Our starting design is a helical minibinder of 93 residues, set against the strands of a DUF4625 domain-containing protein from Cytophagales.

The target sequence is: MLLVLPLVYACNNKKEEFDEKLAGIQFVRIPFSEIRNGETMSIKAVMAASNECGEFNRFEEKWVDENTLEIKAYIRYPKEGVCAQVIKTVEKIYDFTPKKAGTYILKFYAGGPYISKRITVR

The binder begins as: DDEIFSEVVKFIGSQKSLEDWAIIMRAMQEVDDASGGKASISQLLRGAIDTIRNNPNLSDDQKRRAISVLREAMRYYAFLARQFGLSLDDVRQ

Predicted starting complex, target first:
């Protein structure tokens, strides 16, 4: 049985593939509004996957000027399979480590609007 | 703590209504902003109820549904807090 299983598995084996979708970050918690240059602030981000198979994939960062950073989150979904069509809460830490002193605005994409957080870096 | 927060937020997300979920998350965000990021989970839940009640842009039905979920979330939080031996100053009725 086990010797036959590899042959059947190889004939029907499909590489698991994912679709990546932009998610809205609906809750953001910063622990404080000030850090020192070179320190990392761990920011909690809460978003929703559209089904039970959704998993956090990555953050995307885009500096729109020297002191304004846009952050988006992407959730990946299997291209194949049956997934329960219910909302799944996804919670992820976004680590912010600035390279220069200054006052920063971090804009988290929230599905249309942005959640903005002001952080002072000394 | 973080484990209880995560479980409570998962409970809120078990709702099939994205609208109710979004209303709740936004209310919690307003409470947390006002606290400077220092609100306990119990303060976030209780404050979100007050925020929703006072929101003129929500219909009575929107308020009722969202607050019902938050009250269940508070009961779940109280259950979890007792199981983990945490102080429940904010859960006294």
């Amino acid at each position: 049985m086990l010797l036959v299983l590899p042959l059947v598995y190889a004939c029907n084996n499909k590489k698991e593939e994912f679709d990546e979708k932009l998610a809205g970050i609906q809750f953001v918690r910063i622990p404080f509004s000030e850090i020192r240059n070179g320190e990392t602030m761990s920011i909690k981000a809460v978003m929703a996957a559209s089904n039970e198979c959704g998993e956090f994939n990555r953050f995307e960062e885009k500096w729109v000027d020297e002191n304004t950073l846009e952050i988006k989150a992407y959730i990946r979904y299997p291209k194949e399979g049956v997934c329960a069509q219910v909302i799944k809460t996804v919670e992820k830490i976004y680590d912010f480590t600035p390279k220069k002193a200054g006052t920063y605005i971090l804009k988290f994409y929230a599905g249309g609007p942005y959640i903005s957080k002001r952080i002072t870096v000394r | 703590d973080d484990e209880i927060f995560s479980e409570v937020v998962k409970f809120i997300g078990s709702q099939k209504s994205l609208e109710d979920w979004a209303i709740i998350m936004r209310a919690m965000q307003e409470v947390d902003d006002a606290s400077g990021g220092k609100a306990s989970i119990s303060q976030l839940l209780r404050g979100a109820i007050d925020t929703i009640r006072n929101n003129p842009n929500l219909s009575d039905d929107q308020k009722r549904r969202a607050i019902s979920v938050l009250r269940e979330a508070m009961r779940y939080y109280a259950f979890l807090a007792r199981q983990f031996g945490l102080s429940l100053d904010d859960v006294r009725q």

Its first two helices make most of the contact. On helix 1, Phe5 and Val9 rest against the target, while Asp2 and Ser6 reach the target's Lys44 and Glu91. Helix 2 lays down Leu18, Trp21, Met25 and Met28, followed by the polar Gln29, Asp32 and Asp33. Nothing here is measured: every structure and every effect on binding is a model's prediction. Each trial modifies the best design so far, which we call the template.

We begin with leucine in place of Tyr76, a helix 4 residue with no lasting target contact. The calculation strongly disfavors it. The binder can no longer be placed with confidence, perhaps because the tyrosine supports its fold.

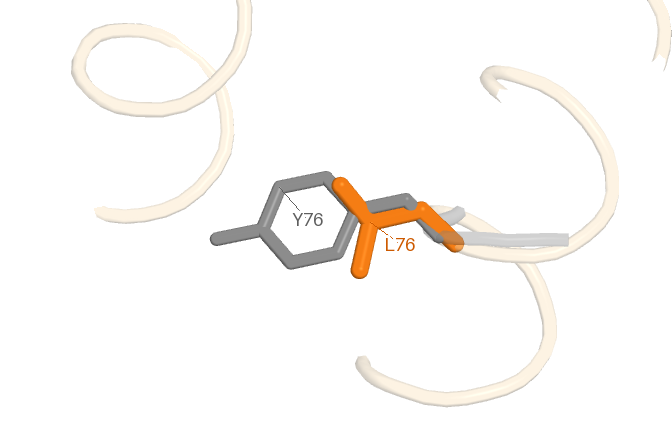
Leucine in place of Tyr76, overlaid on the earlier pose, with old side chains gray, new ones orange and target residues blue, though none is near enough to draw here. Here and below, any dashes link polar atoms that lie close in one sampled model; the text follows the consensus of the predictions, so the two can differ.

Next come glutamate in place of Met25, which touches the target's Gln26, and arginine in place of Gln29, which meets the target's Phe27 and hydrogen-bonds to its Val28 backbone. The pair is far inferior by the score. The binder shifts, with Glu25 now at the target's Gly24 and Gly111, and Arg29 at its Tyr109 and Gly111. Two new charges may be hard to accommodate at the original site.

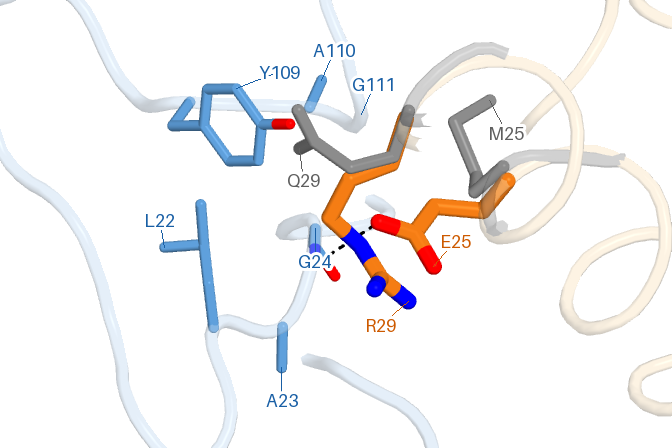
Glutamate in place of Met25 and arginine in place of Gln29, with the old binder overlaid on the new pose, near target Gly24, Tyr109 and Gly111.

Now take threonine in place of Val9, which leans on the target's Thr89 from helix 1. The calculation is essentially indifferent, and valine stays. Thr9 has a backbone hydrogen bond with Thr89, and its similar size and branching probably make the swap easy.

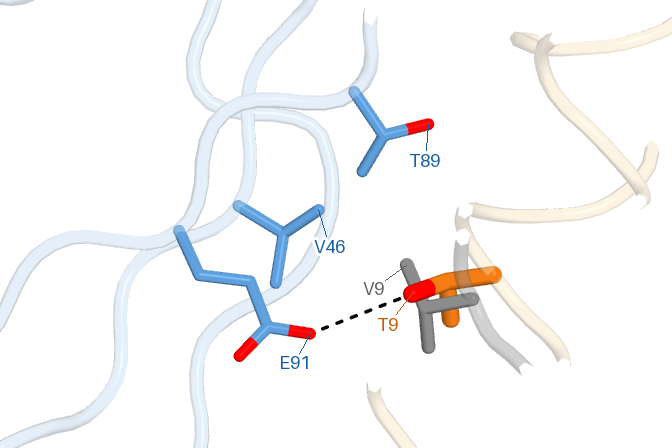
Threonine in place of Val9, with target Val46, Thr89 and Glu91.

Two loop mutations follow: alanine in place of Lys16, which grazes the target's Ile87, and aspartate in place of Asn55, which has no persistent target contact. This design is superior by the score, and both mutations enter the template. Neither site gains a contact, but the binder's Trp21 now reaches the target's Val46. The benefit may be indirect, and we cannot assign it to either mutation.

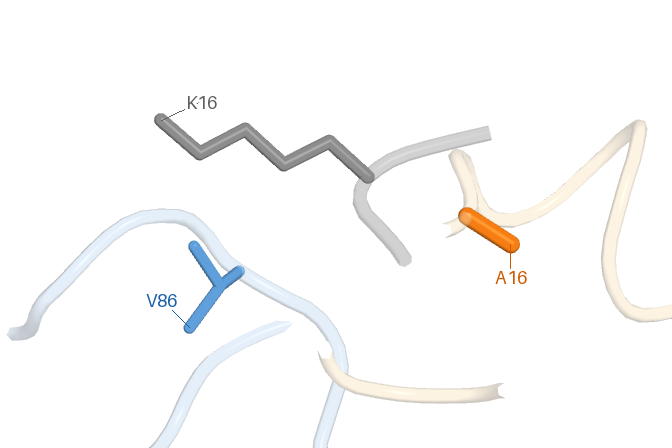
Alanine in place of Lys16, beside target Val86.

We return to helix 2 with asparagine in place of Gln29, which in this template touches the target's Phe27 and Ile115 and bonds to its Val28 backbone. The calculation favors the mutation, and we carry it forward. Asn29 keeps those contacts and adds a hydrogen bond to the target's Lys117, while the binder's Ala22 settles against the target's Gln26. Being one carbon shorter seems to position the amide to serve both polar partners.

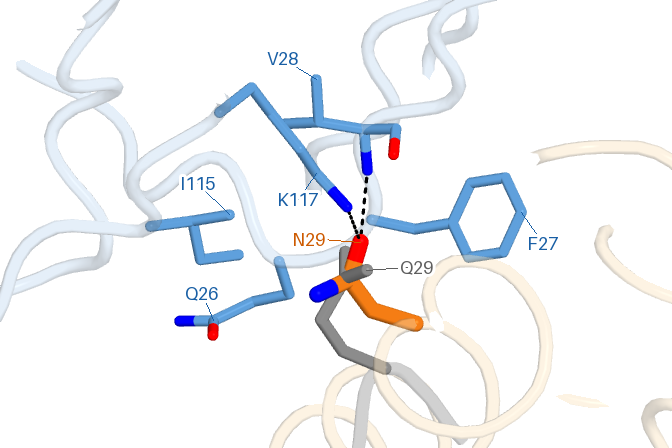
Asparagine in place of Gln29, among target Phe27, Val28, Ile115 and Lys117.

What about glycine in place of Met25, which now spans the target's Gln26, Phe27 and Val46? By the score, it is far inferior. Gly25 only skims Gln26 and Phe27, and although the binder's Asn29 gains a bond to the target's Gln26 backbone, Trp21 loses the target's Met47, Ala48 and Ile87. Glycine probably leaves a hollow and loosens the helix.

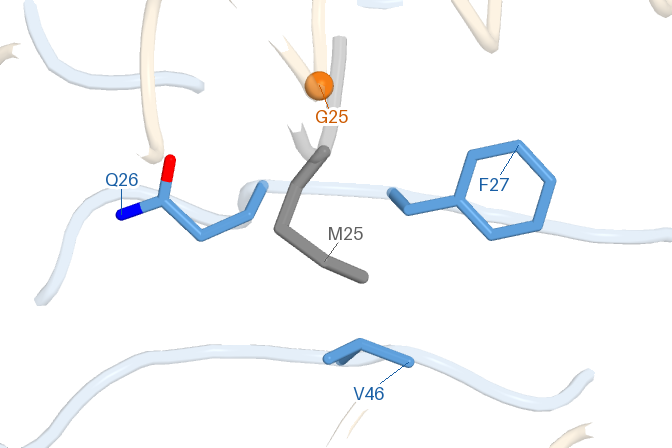
Glycine in place of Met25, facing target Gln26, Phe27 and Val46.

One residue along, we try alanine in place of Arg26, which only brushes the target's Gln26. The calculation disfavors it. Alanine's contact is just as faint, and the binder's Ala22 comes away from that glutamine. Arginine may help seat the helix, though its own contacts hardly explain the result.

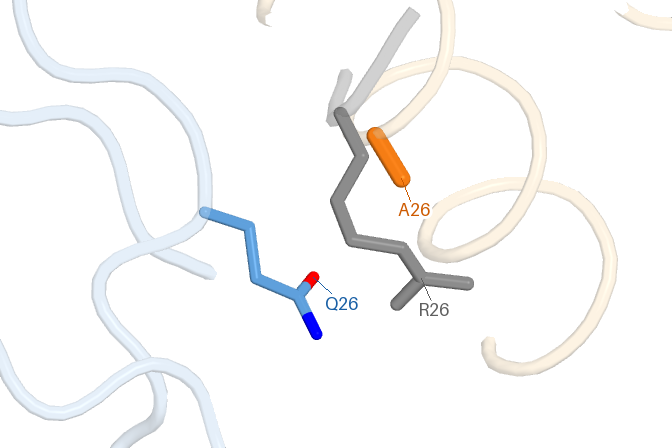
Alanine in place of the binder's Arg26, near target Gln26.

The next trial puts glutamine in place of both Leu18, which lies against the target's Ile87, and the lightly engaged Arg26. It proves inferior by the score. Gln18 still meets Ile87, and the binder's new Gln26 touches and hydrogen-bonds to the target's Gln26. A polar amide may suit isoleucine less well than leucine does, but losing the arginine could also account for the drop.

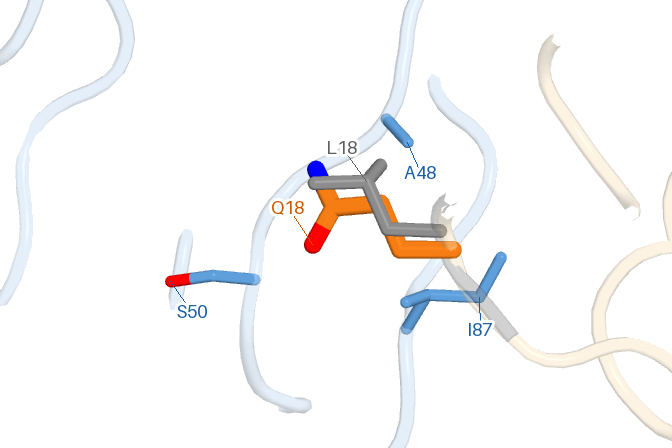
Glutamine in place of Leu18, with target Ala48, Ser50 and Ile87.

Now we combine lysine in place of Ala16, at the fringe of the target's Ile87, with glutamate in place of Ala22, which touches the target's Gln26. The combination is disfavored by the calculation. Both contacts persist, while the binder's Val9 gains the target's Glu91 and Trp21 bonds to its Thr89. Those gains do not explain the decline, and either the restored lysine or the glutamate could be responsible.

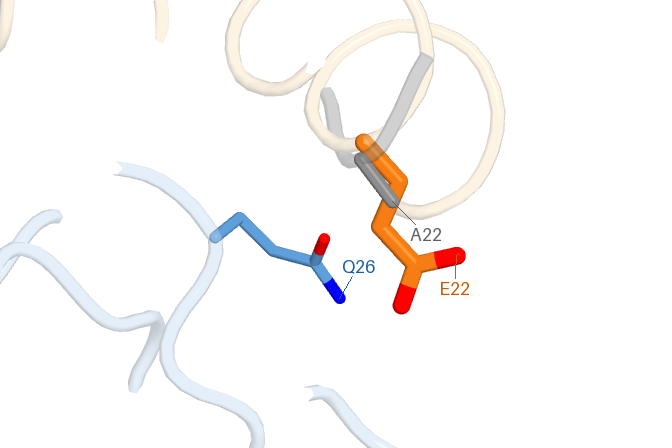
Glutamate in place of Ala22, beside target Gln26.

Consider phenylalanine in place of Met25, over the target's Gln26, Phe27 and Val46, together with tyrosine in place of Arg26, just within reach of that glutamine. The result is far inferior by the score. The rings keep the same partners, but the binder's Phe5 loses the target's Val46 and Glu91, and Ala22 loses its Gln26 contact. Rigid rings may disturb how both helices sit.

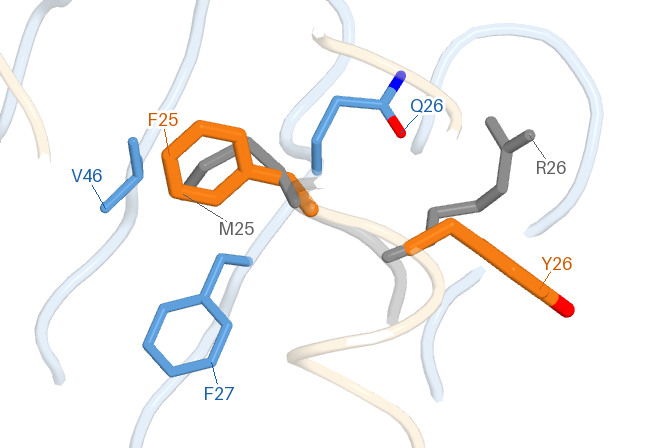
Phenylalanine in place of Met25 and tyrosine in place of Arg26, with target Gln26, Phe27 and Val46.

On helix 1, we try histidine in place of Phe5, which nestles among the target's Phe27, Lys44, Val46 and Glu91, and aspartate in place of Ser14, which has no regular partner. The calculation heavily disfavors this pair. His5 makes only glancing contacts, Asp14 lies near the target's Glu52, and the binder's Ala22, Met25 and Gly37 also lose contacts. Poorer nonpolar packing and repulsion between the acids are both plausible causes.

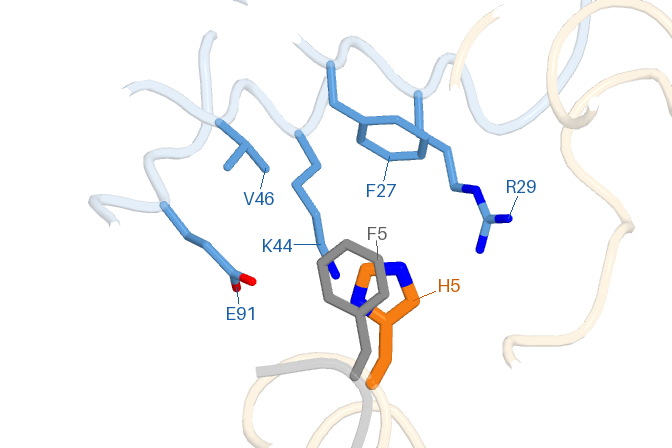
Histidine in place of Phe5, among target Phe27, Arg29, Lys44, Val46 and Glu91.

Next door comes asparagine in place of Ser6, whose hydrogen bond goes to the target's Glu91. This is inferior by the score. Asn6 bonds to the target's Lys44 as well as Glu91, but the binder's Phe5 loses Val46 and Glu91. The larger side chain seems to gain its extra bond at the expense of its neighbor's fit.

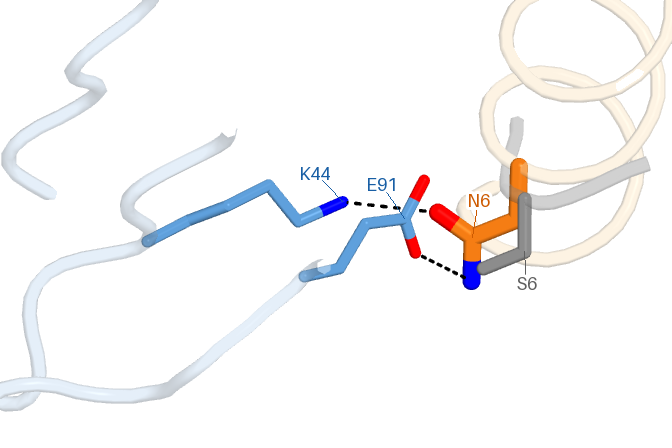
Asparagine in place of Ser6, with target Lys44 and Glu91.

In the loop before helix 2, we put phenylalanine in place of Ala16 and isoleucine in place of Ser17, both at the margin of the target's Ile87. The calculation disfavors them by a wide margin. Neither gets a firmer hold, although the binder's Arg26 gains a bond to the target's Ala110 backbone. The contacts give no clear reason; perhaps the loop tolerates nonpolar bulk poorly.

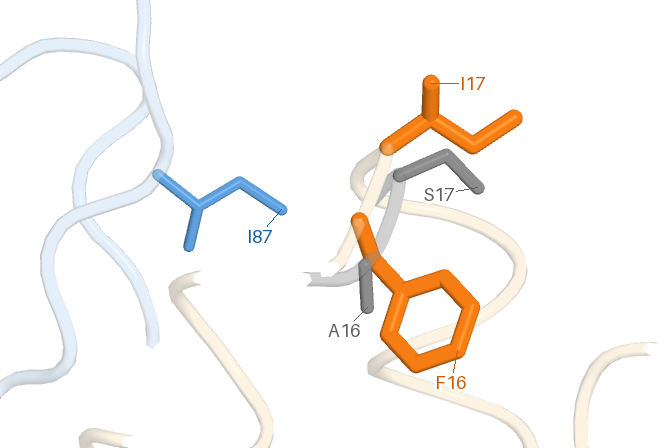
Phenylalanine in place of Ala16 and isoleucine in place of Ser17, near target Ile87.

Another trial pairs tryptophan in place of Arg26, at the edge of the target's Gln26, with lysine in place of Leu44, which reaches the target's Phe27 from helix 3. This design is far inferior by the score. No reliable pose emerges. A charge at a nonpolar contact could be the trouble, but so could the tryptophan.

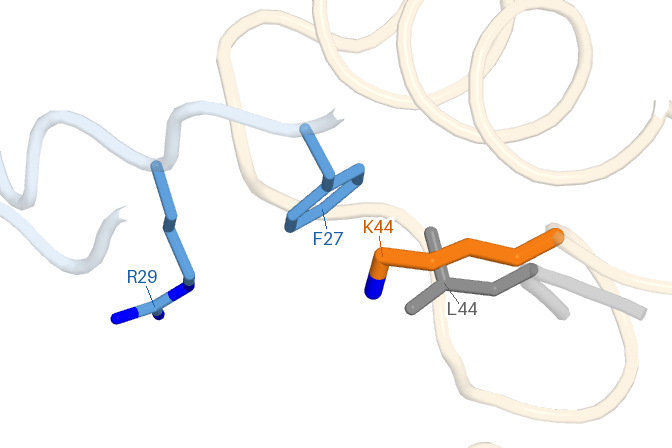
Lysine in place of the binder's Leu44, with target Phe27 and Arg29.

Then we try isoleucine in place of Asp32, which touches the target's Phe27 and forms a salt bridge with its Arg29. The mutation is strongly disfavored by the calculation. Ile32 touches both residues but cannot pair with the charge, and the binder's Ala22 and Met25 lose contacts too. The salt bridge probably helps hold helix 2 in position.

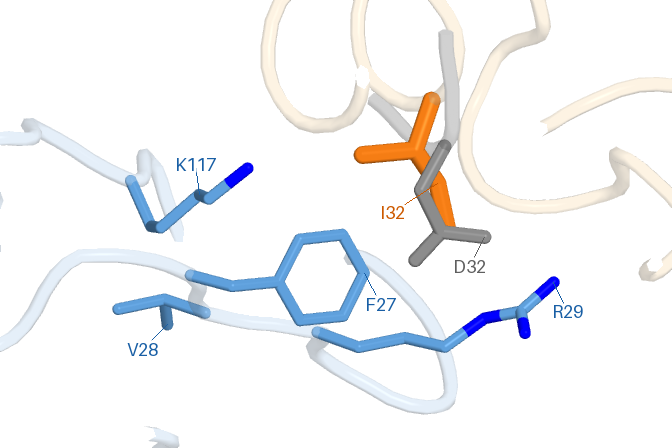
Isoleucine in place of Asp32, with target Phe27, Val28, Arg29 and Lys117.

Back on helix 1, glutamine goes in place of Lys10, which grazes the target's Thr89, and tyrosine in place of Gly13, which grazes its Ile87 and Thr89. By the score, the pair is far inferior. Gln10 bonds to the backbone of both target residues and Tyr13 meets Ile87, but the binder's Leu18 loses Ile87, and Phe5 loses Val46 and Glu91. The new contacts appear to displace established ones.

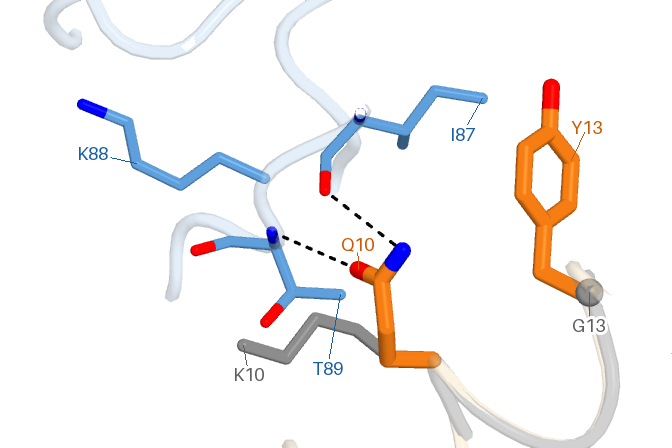
Glutamine in place of Lys10 and tyrosine in place of Gly13, with the old binder overlaid on the new pose, near target Ile87, Lys88 and Thr89.

We also try tyrosine in place of Val9, the residue resting on the target's Thr89. The calculation strongly disfavors it. Tyr9 spreads across the target's Val46, Thr89 and Glu91, while the binder's Phe5 loses Val46 and Glu91, and Met25 loses Val46. Since threonine is tolerated here, the likely problem is size, with the ring crowding out its neighbors.

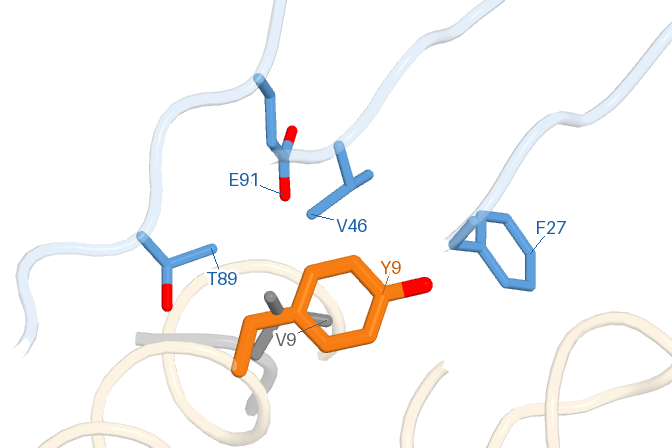
Tyrosine in place of Val9, among target Phe27, Val46, Thr89 and Glu91.

The best design therefore has alanine in place of Lys16, aspartate in place of Asn55 and asparagine in place of Gln29. It is far superior to the start by the score, and its interface is predicted with confidence.

Its sequence is: DDEIFSEVVKFIGSQASLEDWAIIMRAMNEVDDASGGKASISQLLRGAIDTIRNDPNLSDDQKRRAISVLREAMRYYAFLARQFGLSLDDVRQ

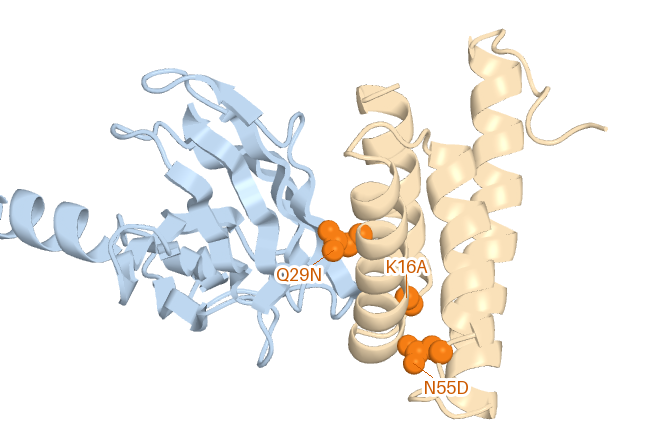
The final complex, with the target pale blue, the binder pale orange and side chains that differ from the start as orange spheres.

So what does this target want? The predictions favor nonpolar cover for its Phe27, Val46 and Ile87, supplied by the binder's Phe5, Leu18, Trp21, Met25, Met28 and Leu44, although Trp21 and Met28 are never varied. Around these they favor compact side chains: serine at binder position 6, and valine or threonine at 9. They favor asparagine at 29, bonding to the target's Val28 backbone and Lys117, and aspartate at 32, facing its Arg29. The binder's untested Asp2 and Asp33 add salt bridges to the target's Lys44 and Lys117.

The predictions also favor keeping the binder's Arg26 and Tyr76, despite little or no target contact, and taking Ala16 and Asp55 together. They argue against hollowing out position 25, giving up the charge at 32, and adding bulk along helix 1 that gains contacts by dislodging Phe5.